Target: C-terminal processing protease CtpA/Prc, from Bacteroidota (possibly one domain of it): MMTFDENKDIQFANTIRSIIEKIDTENTVTGWIVDLRHNGGGNMWPMIAGLNALVEDGTAGYFVQGKLKIPWLNENGKINGKQKPVNTYKIKNKKVKIAILFDGKTGSSGEMTVVSFLRLPNVKSFGQKSAGYTTANYNFPLSNGGQLLLARTYVMDRTGKSYKGEITPDLAVSDLSNTKNDNVIKTAIEWLSK

Starting antibody Fv, VH then VL, each chain numbered sequentially from its first residue: VH: EVQLVESGGDLVKPGGSLKLSCAASGFTSDDDYSSWVRQTPDKRLEWVATISYDGSKKYYPDSVKGRFTISRDNAKNTLYLQMSSLKSEDSAMYYCARAVVEDYELRFYWGQGTLVTVSA VL: DIVMTQSPSSLTVTAGEKVTMSCTSSQSESIFIGGIDKVTWYQQKPGQPPKVLIYWSYVRQSGVPDRFTGSGSGTDFTLTISSVQAEDLAVYYCQNDSPRPSTFGGGTKLELK

Predicted complex (target, then binder):
């Protein structure tokens, strides 16, 4: 488990933002595809901090513990007030369409990254249901050296919709195994072209 | 409409005792921790005591441990601070404070304070 | 006990300026509990009790103006006022809001020209 402020996390977020900046400044971009179909886990914070170059600042989602929401607040790449990546690039056209691809191999932090894009008017998701790791148990160290095991934590998107299992894409599309014809990408490109 | 009202502050001599009260009204949540915080004449803020809603957990800094007791009566919606062996350094404005969960968020409420003066 | 050190002790600024004030804790492990920095920021106007602005180092309490933001991690935390208003004349306190022991900083007094 990685901390929010490790140099590796900052560099990872910077790498994502630099790739987005290069594409966006060197081209006239009419649509984006974010492919999370092979994202099984990792630290969600640098992924969200990097990919939020594509979207407006604000609350991207929540963890819910008991009766309390813990917001995922993005302020110019600074997640929850933590150290931000050096690259602060935001795409030129914030209304550009964004297709999010995920499937049953998208789990854990990949699912949190999916949630960070959900319920935006310019975003549509494609693929298959995610793995369903949108709940978790956490251990919290106490200041006296003990630990607190909290009840299951589930996830909300920015509109307050809860996810306590699999995330269902806006459009279910099967990818064809071992083929050059990626139906999910084809479907996403068709939507982006409209 | 939500209110916390402290009472019981007074002038007392060193070694004396006081019991402070904090009446709560207008609260709709029952998941909270309630605290006493004091502000000394030099404007420093000092945490004094915290109690869980059911009274099962009570916390104190070393400066008052053994001399002060926090308690609550949920039927009366009232928080108490029993102070004994008072010292001049206990002179302060005493605030009660309550953190509650409302609409999945923490909300913090403070009373207006009650003044305790300890002098010979 | 955790010592919360605030700086500067006072600031004099013009309305509309950006203000940043800092709060440094003597230890991180007692502040950072459960993936959350238990740092609370308060505003106290003359003659009034303290009022919470920010909890968990970055979460604005409902009803607090957007010009107030909290940030920081480890031992170093900041409160920023993006454009100071006349009504922001106050003393600002930070607090280690961990369960044992909770301690306050000495305050930063904000004055307007």
């Amino acid at each position: 488990m990685m901390t929010f402020d490790e140099n590796k996390d900052i560099q990872f977020a910077n790498t994502i933002r630099s790739i987005i900046e290069k594409i966006d400044t060197e081209n006239t971009v009419t649509g984006w595809i974010v492919d999370l179909r092979h994202n099984g886990g990792g630290n969600m914070w640098p992924m969200i901090a990097g990919l939020n170059a594509l979207v407006e600042d604000g609350t991207a989602g929540y963890f819910v513990q008991g009766k309390l929401k813990i917001p995922w607040l993005n302020e110019n790449g600074k997640i929850n007030g933590k150290q931000k990546p050096v690259n602060t690039y935001k795409i030129k056209n914030k209304k550009v369409k964004i297709a999010i691809l995920f499937d049953g191999k998208t789990g854990s932090s990949g699912e949190m990254t999916v949630v960070s894009f959900l319920r935006l008017p310019n975003v549509k998701s494609f693929g298959q249901k995610s793995a369903g790791y949108t709940t978790a148990n956490y251990n919290f160290p106490l200041s006296n050296g003990g630990q607190l095991l909290l009840a299951r934590t589930y996830v909300m998107d920015r509109t307050g919709k809860s996810y306590k299992g699999e995330i269902t894409p806006d459009l279910a599309v099967s990818d064809l195994s071992n083929t050059k014809n990626d139906n999910v990408i084809k479907t996403a490109i068709e939507w982006l072209s409209k | 409409e939500v209110q916390l009202v402290e009472s019981g502050g007074d002038l007392v001599k060193p070694g004396g005792s006081l019991k402070l009260s904090c009446a709560a009204s207008g609260f709709t949540s029952d998941d909270d921790y309630s605290s006493w915080v004091r502000q000394t004449p030099d404007k420093r803020l000092e945490w004094v005591a915290t109690i869980s809603y059911d009274g099962s957990k009570k916390y104190y800094p070393d400066s008052v441990k053994g001399r002060f007791t926090i308690s609550r009566d949920n039927a009366k919606n009232t928080l108490y601070l029993q102070m004994s062996s008072l010292k001049s350094e206990d002179s302060a404005m005493y605030y009660c404070a309550r953190a509650v969960v409302e609409d999945y968020e923490l909300r913090f409420y403070w009373g207006q304070g009650t003044l305790v003066t300890v002098s010979a | 006990d955790i010592v919360m050190t605030q700086s500067p002790s006072s600031l004099t600024v013009t309305a509309g300026e950006k203000v940043t004030m800092s709060c440094t804790s003597s230890q991180s492990e007692s502040i950072f509990i459960g993936g959350i920095d238990k740092v609370t920021w308060y505003q106290q106007k003359p003659g009034q009790p303290p009022k919470v602005l920010i909890y968990w180092s970055y979460v604005r309490q409902s009803g607090v103006p957007d010009r107030f933001t909290g940030s920081g991690s480890g031992t170093d935390f900041t409160l920023t006022i993006s454009s100071v208003q006349a009504e922001d004349l106050a003393v600002y306190y930070c607090q280690n809001d961990s369960p044992r022991p909770s301690t306050f900083g000495g305050g930063t007094k904000l004055e307007l020209k």

Every structure and every verdict below is computed, not measured, so "better" and "worse" describe predictions, and whether any of these designs really binds is unknown.

## Mutant 1: VL Y58F

The substitution Y58F, in CDR-L2 of VL, is predicted to be strongly deleterious, so the starting design remains the running best. Before the change, VL Tyr58 packs on target Pro71, Leu73 and Asn80, and its side chain hydrogen-bonds to the backbone of Pro71 and to Asn80. The model cannot place Phe58 with confidence, so its new contacts are unknown. Phe differs from Tyr only in lacking the hydroxyl, which suggests that this polar group matters here and that the ring alone is not enough.

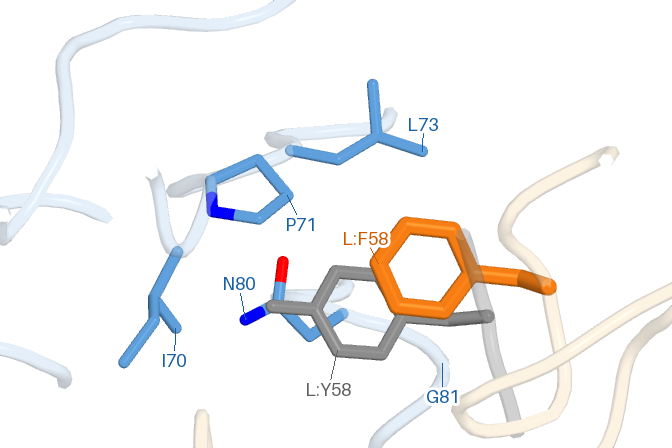
Close-up of VL Y58F near target Pro71, Leu73 and Asn80, with the old side chain in gray, the new one in orange and the target's residues in blue. Only one of the repeated predictions is pictured each time, with dashes for its possible hydrogen bonds; the description keeps to bonds found in a majority of the models.

## Mutant 2: VH E105F

The substitution E105F, in CDR-H3 of VH, outperforms the starting design in silico and is carried forward. VH Glu105 makes only marginal contact with target Leu68, whereas Phe105 packs on target Tyr62 and Lys69. The binder also settles into a somewhat different pose, and the salt bridge between VH Asp31 and target Lys67 disappears. The likely gain is a large aromatic surface where a charged side chain was doing little, enough to outweigh the lost ion pair.

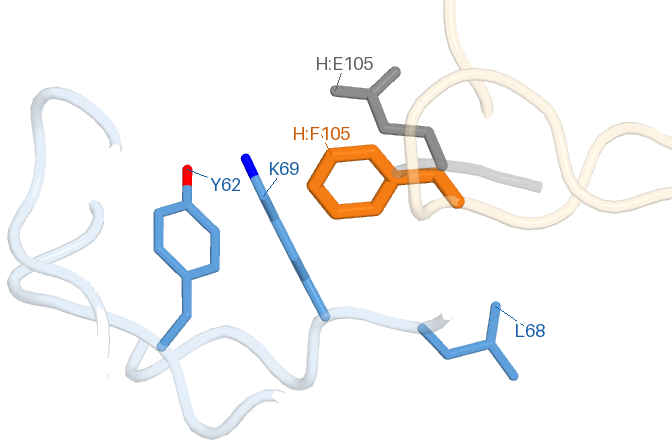
Close-up of VH E105F beside target Tyr62, Leu68 and Lys69.

## Mutant 3: VL S57W

With S57W, in CDR-L2 of VL, the mutant is predicted to bind far more weakly than the running best, which therefore stays as it is. VL Ser57 sits next to Tyr58 and only grazes target Lys82. Trp57 has no reliable predicted placement, so the contacts cannot show what goes wrong. One plausible reading is that the space beside Lys82 suits a small side chain and not the bulk of Trp.

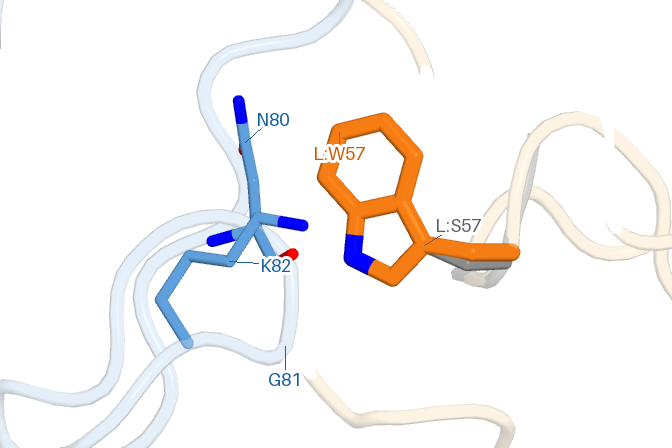
Close-up of VL S57W, laid onto the earlier design's pose, near target Asn80, Gly81 and Lys82.

## Mutant 4: VL G34F

The substitution G34F, in CDR-L1 of VL, is predicted to be beneficial and joins the running best. VL Gly34 has no lasting contact with the target. Phe34 packs on target Phe63, Ile70, Tyr138, Phe140 and Thr153, a mostly nonpolar and aromatic surface that probably welcomes another aromatic ring. The pose shifts again. VH Thr50 now packs on target Asn144, and the backbones of VL Phe32 and Gly35 hydrogen-bond to target Trp45 and Asn80, while VH Tyr104 gives up its packing on target Val64.

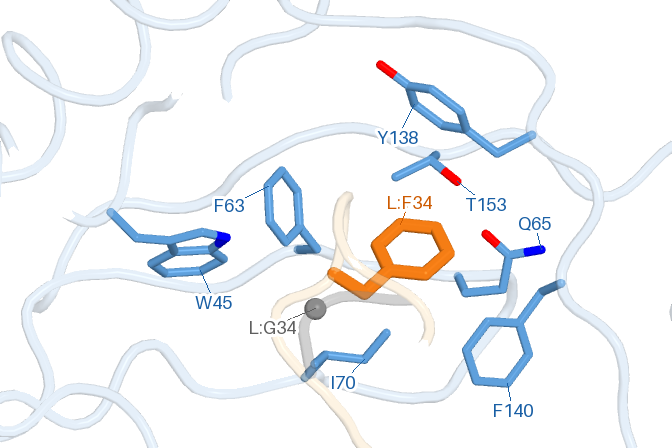
Close-up of VL G34F among target Phe63, Ile70, Tyr138, Phe140 and Thr153.

## Mutant 5: VH K57I + VH Y104G + VL G35N

This combination of K57I in CDR-H2, Y104G in CDR-H3 and G35N in CDR-L1 outperforms the running best in silico, and all three substitutions are kept. VH position 57 has no steady target contact before or after. At VH 104, the packing of Tyr on target Lys67 and Lys69 is lost, but the backbone-to-backbone hydrogen bond with Lys69 survives in Gly104. VL Asn35 keeps the backbone hydrogen bond to target Asn80 that Gly35 made, and adds packing on Trp45 and Asn80 and a hydrogen bond to Gln83. These new contacts make G35N a reasonable candidate for the gain, but the three changes arrive together and the credit cannot be divided.

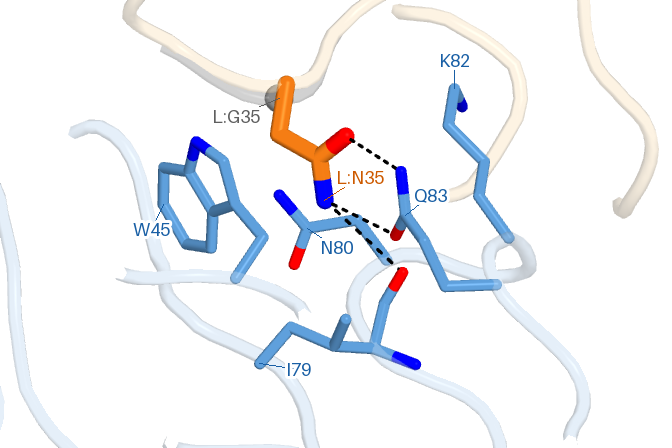
Close-up of VL G35N, one of the three substitutions, near target Trp45, Asn80, Lys82 and Gln83.

## Mutant 6: VL F32K

The substitution F32K, in CDR-L1 of VL, is predicted to be neutral, and the running best keeps Phe32. That Phe packs on target Met2 and Thr3, near the start of the target chain. Lys32 packs on the neighboring Phe4 instead, and VH Tyr59 picks up packing on target Asn144. One modest contact seems to replace another, so this edge of the interface appears tolerant of quite different side chains.

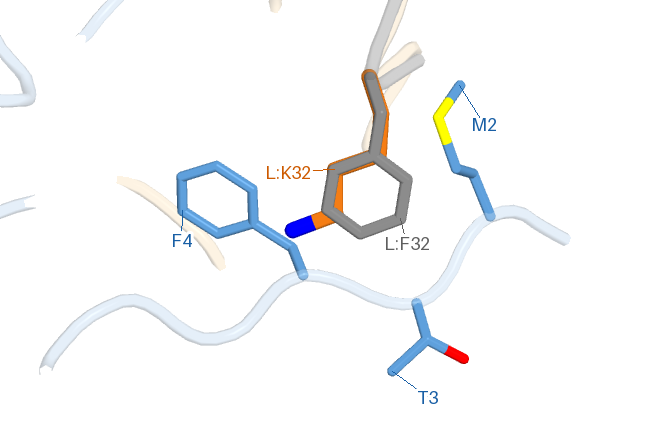
Close-up of VL F32K near target Met2, Thr3 and Phe4.

## Mutant 7: VL I33F

I33F, in CDR-L1 of VL, makes no real difference in silico, so Ile33 stays in the running best. Ile33 packs on target Tyr138; Phe33 does the same and reaches target Phe63 as well. Elsewhere, VL Phe32 loses its packing on target Met2. The added aromatic contact may bring little because VL Phe34 already covers Phe63 and Tyr138.

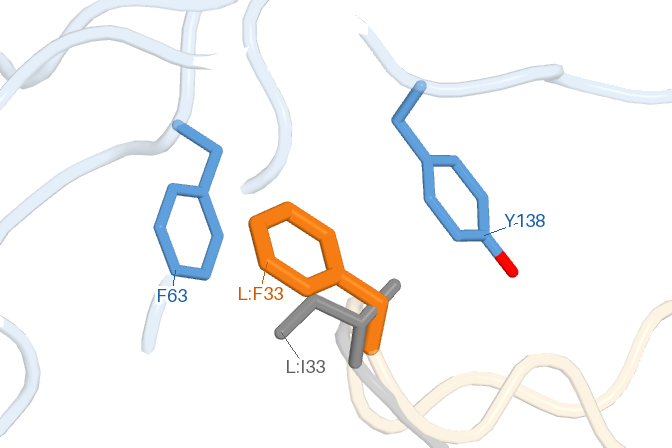
Close-up of VL I33F facing target Phe63 and Tyr138.

## Mutant 8: VL I31D

The mutant carrying I31D, in CDR-L1 of VL, is predicted to bind about as tightly as the running best, which is left unchanged. VL Ile31 packs on target Pro141, while Asp31 makes only a glancing contact with target Phe140. VL Phe32 also loses Met2. On the VH side, Tyr33 gains packing on target Gly146, and hydrogen bonds form from Thr50 to Asn144 and from Tyr59 to the backbone of Gly145. These gains may offset the lost nonpolar contact.

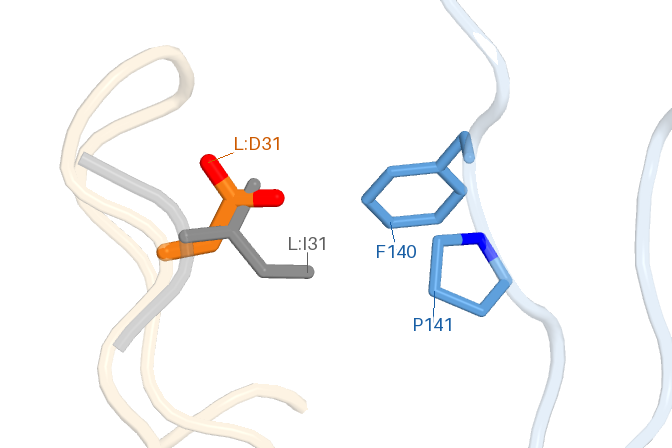
Close-up of VL I31D near target Phe140 and Pro141.

## Mutant 9: VH G104T

The substitution G104T, in CDR-H3 of VH, underperforms by a wide margin in silico, and Gly104 stays. Its own contacts do not predict this: Thr104 keeps the backbone-to-backbone hydrogen bond with target Lys69 and even packs on that residue. The damage shows next door, where VH Phe105 loses its packing on both Tyr62 and Lys69. VL Asn35 also loses its backbone hydrogen bond to target Asn80. The displaced aromatic ring is the likeliest cause of the drop.

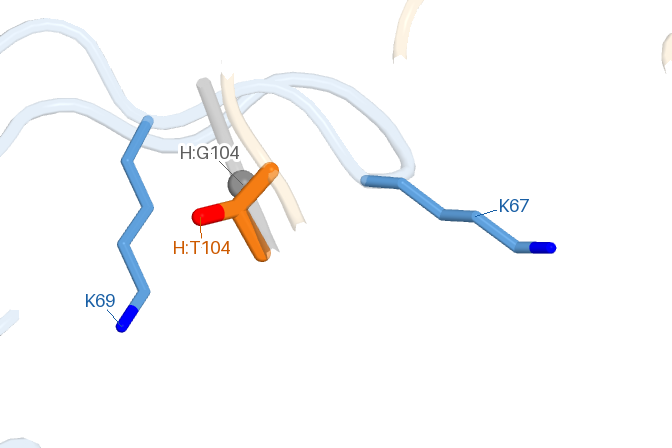
Close-up of VH G104T near target Lys67 and Lys69.

## Mutant 10: VH T50Q

T50Q, in CDR-H2 of VH, is predicted to be neutral, so Thr50 remains. Thr50 hardly meets target Ser143, whereas the longer, polar Gln50 hydrogen-bonds to it. At the far side of the interface, VL Asn35 trades packing on target Asn80 for packing on Lys82. A single extra polar contact here does not appear to add much.

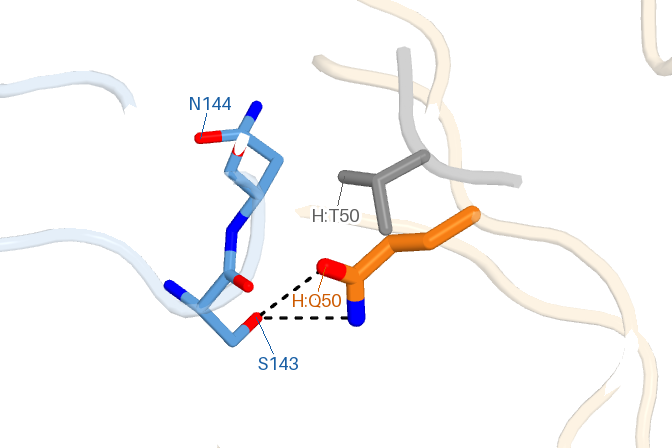
Close-up of VH T50Q near target Ser143 and Asn144.

## Mutant 11: VH Y59S + VL I31P + VL I36E

Combining Y59S in CDR-H2 with I31P and I36E in CDR-L1 is predicted to be strongly deleterious, and none of the three is kept. VH Tyr59 packs on target Gly145 and Gly146, but Ser59 only brushes Gly145. VL Ile31 and Ile36 pack on target Pro141 and Phe140, and their replacements hold no steady contact. The pose shifts, and VL Phe34 loses Ile70 and Phe140. Placing a charged Glu where Ile met an aromatic ring is a plausible contributor, but the shares of the three substitutions cannot be separated.

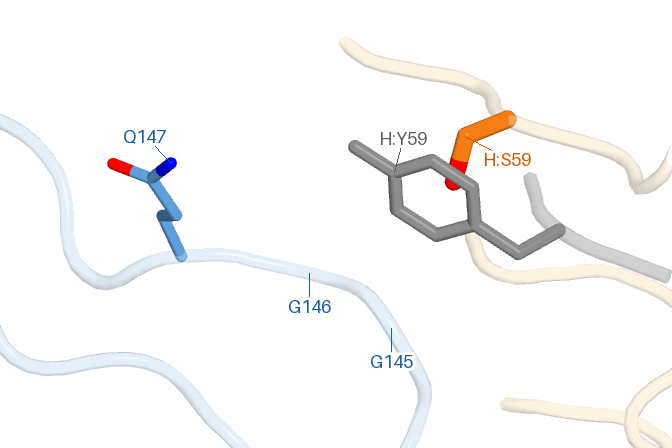
Close-up of VH Y59S, one of the three substitutions, near target Gly145, Gly146 and Gln147.

## Mutant 12: VH V101I

With V101I, in CDR-H3 of VH, the prediction is essentially unchanged, and the running best retains Val101. Both side chains pack on target Lys67 and Leu68. Ile is only slightly larger than Val and equally nonpolar, which fits the flat result. A few small packing gains appear on VL, at Phe34, Asn35 and Pro99, without moving the verdict.

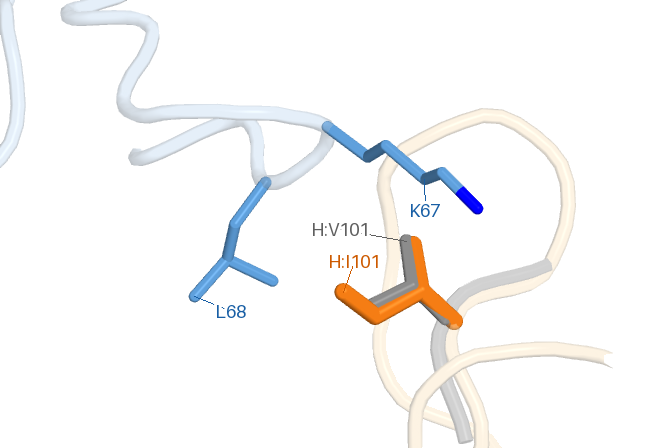
Close-up of VH V101I near target Lys67 and Leu68.

## Mutant 13: VL I33M

I33M, in CDR-L1 of VL, performs on a par with the running best in silico, and Ile33 is retained. Met33 packs on target Tyr138 just as Ile33 does. VH Tyr59 gains a hydrogen bond to the backbone of target Gly145, and VL Ile36 gains packing on Ile70. Together with I33F, this suggests that a nonpolar side chain of varied shape can serve at VL position 33.

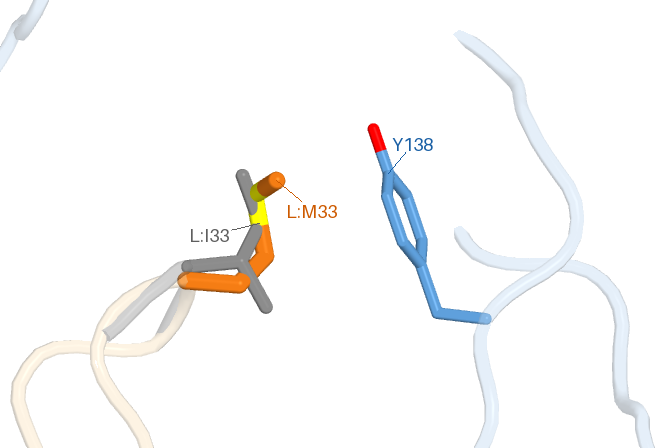
Close-up of VL I33M facing target Tyr138.

## Mutant 14: VL K38W

The substitution K38W, in CDR-L1 of VL, is predicted to be neutral, leaving Lys38 in place. The Lys38 side chain hydrogen-bonds to the backbone of target Pro141 and Leu142. Trp38 gives up those bonds and packs on target Phe140. Polar contact is exchanged for aromatic contact, and the two seem to be worth about the same here.

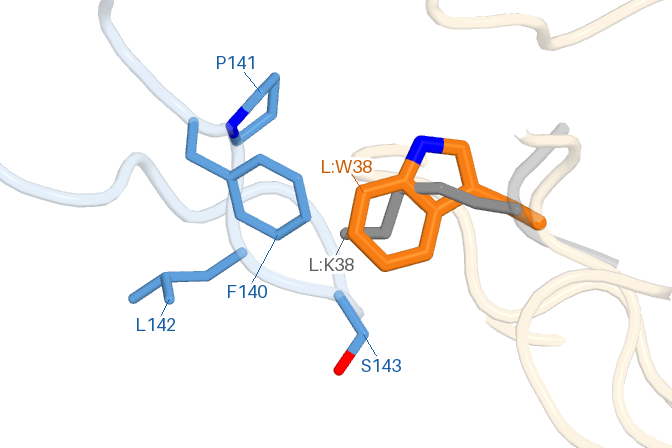
Close-up of VL K38W near target Phe140, Pro141 and Leu142.

## Mutant 15: VL Y58H

Y58H, in CDR-L2 of VL, is predicted to weaken binding greatly, so Tyr58 stays. His58 still packs on target Asn80 and hydrogen-bonds to it, including its backbone. What disappears is Tyr58's packing on target Pro71 and Leu73 and its hydrogen bond to the Pro71 backbone; nearby, VL Val59 also loses Pro71. Y58F removes the hydroxyl and keeps the ring, while Y58H keeps some polarity but loses the reach to Pro71. Position 58 seems to need both features of Tyr.

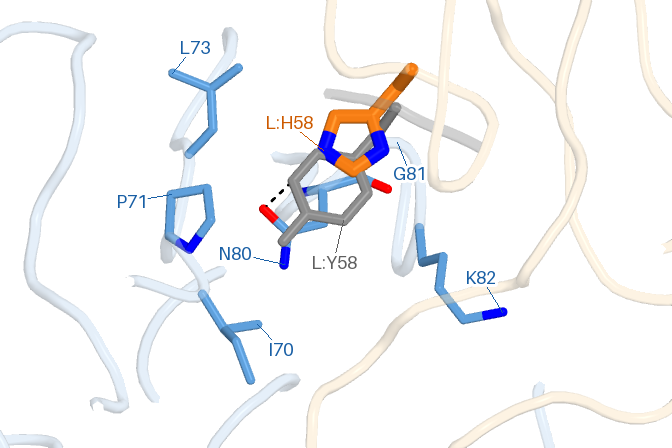
Close-up of VL Y58H near target Pro71, Leu73 and Asn80.

## Mutant 16: VH F105Q

The mutant with F105Q, in CDR-H3 of VH, underperforms the running best in silico, though less severely than the Tyr58 mutants, and Phe105 is retained. Phe105 packs on target Tyr62, Lys69 and Pro71; Gln105 merely skims Leu68. Several VL contacts rearrange too, with both losses and gains. As with the original Glu, a polar side chain here probably forfeits the broad contact that an aromatic ring provides.

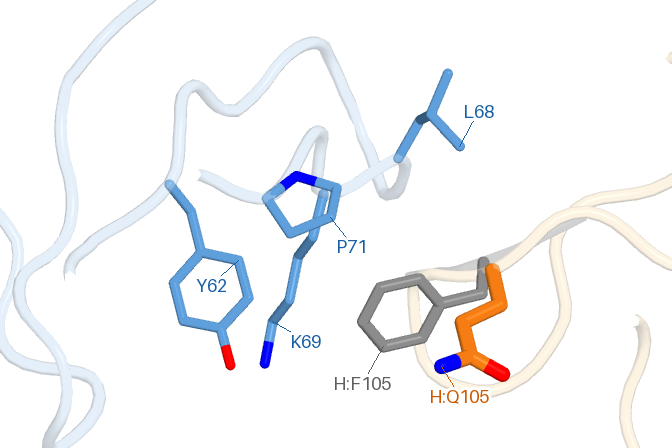
Close-up of VH F105Q near target Tyr62, Lys69 and Pro71.

## Mutant 17: VH Y59K + VL N35D + VL W56G

This combination of Y59K in CDR-H2, N35D in CDR-L1 and W56G in CDR-L2 is predicted to be strongly deleterious, and the running best stands. VH Lys59 barely meets target Gly145 and Gln147, losing Tyr59's packing. VL Asp35 gains a salt bridge with target Lys82 but loses Trp45, Asn80 and Gln83. VL Trp56 packs on target Leu68, Ile70 and Phe140, and Gly56 offers no side chain to replace it. The pose shifts as well. Lost nonpolar packing probably contributes, but no single substitution can be blamed.

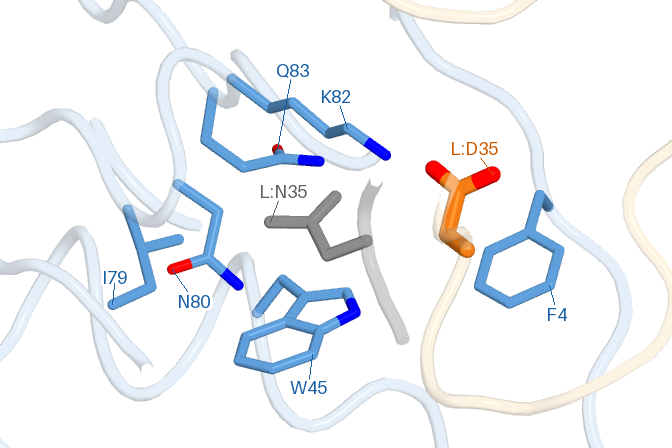
Close-up of VL N35D, one of the three substitutions, near target Trp45, Asn80, Lys82 and Gln83.

## The final design

The overall best is the design reached with mutant 5. It carries VH K57I, Y104G and E105F and VL G34F and G35N, and is predicted to be far better than the starting design, with moderate confidence in its modeled interface.

Final design, VH then VL: VH: EVQLVESGGDLVKPGGSLKLSCAASGFTSDDDYSSWVRQTPDKRLEWVATISYDGSIKYYPDSVKGRFTISRDNAKNTLYLQMSSLKSEDSAMYYCARAVVEDGFLRFYWGQGTLVTVSA VL: DIVMTQSPSSLTVTAGEKVTMSCTSSQSESIFIFNIDKVTWYQQKPGQPPKVLIYWSYVRQSGVPDRFTGSGSGTDFTLTISSVQAEDLAVYYCQNDSPRPSTFGGGTKLELK

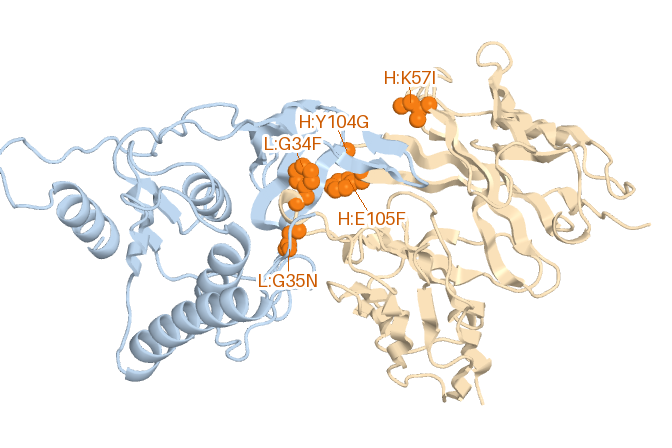
The whole final complex, with the target in pale blue, the binder in pale orange and the side chains that differ from the start as orange spheres.

## What this target wants from a binder

The predictions favor aromatic side chains against the target's nonpolar surface. VL position 34 calls for a Phe that can pack among target Phe63, Ile70, Tyr138 and Phe140. VH position 105 also favors Phe, against Tyr62, Lys69 and Pro71; Glu and Gln both do worse there.

VL position 58 is the most exacting one tested. Tyr supplies both packing and hydrogen bonding around target Pro71 and Asn80, and neither Phe nor His replaces it. Next to it, VL position 57 is best left as a small Ser, since Trp is predicted to be costly.

In the final design, VH position 104 favors Gly over Thr, apparently because Phe105 keeps its contacts. Whether Gly beats the original Tyr is unsettled, because that change came with two others. The same doubt covers Asn at VL position 35, though its contacts with target Trp45, Asn80 and Gln83 look useful. VH Tyr59 and VL Ile36 and Trp56 also make sensible packing contacts, but they were changed only in combinations, so their individual importance is unproven.

Other positions are forgiving. VL 31, 32, 33 and 38 and VH 50 and 101 each accept at least one single substitution with little predicted effect, so they offer room for changes made for other reasons.

The main things to avoid are polar replacements for Phe105, any loss of Tyr58's hydroxyl or its packing, and bulk at VL position 57. A new contact is not a gain in itself: Thr104 adds one and still does far worse, so the neighbors need checking too.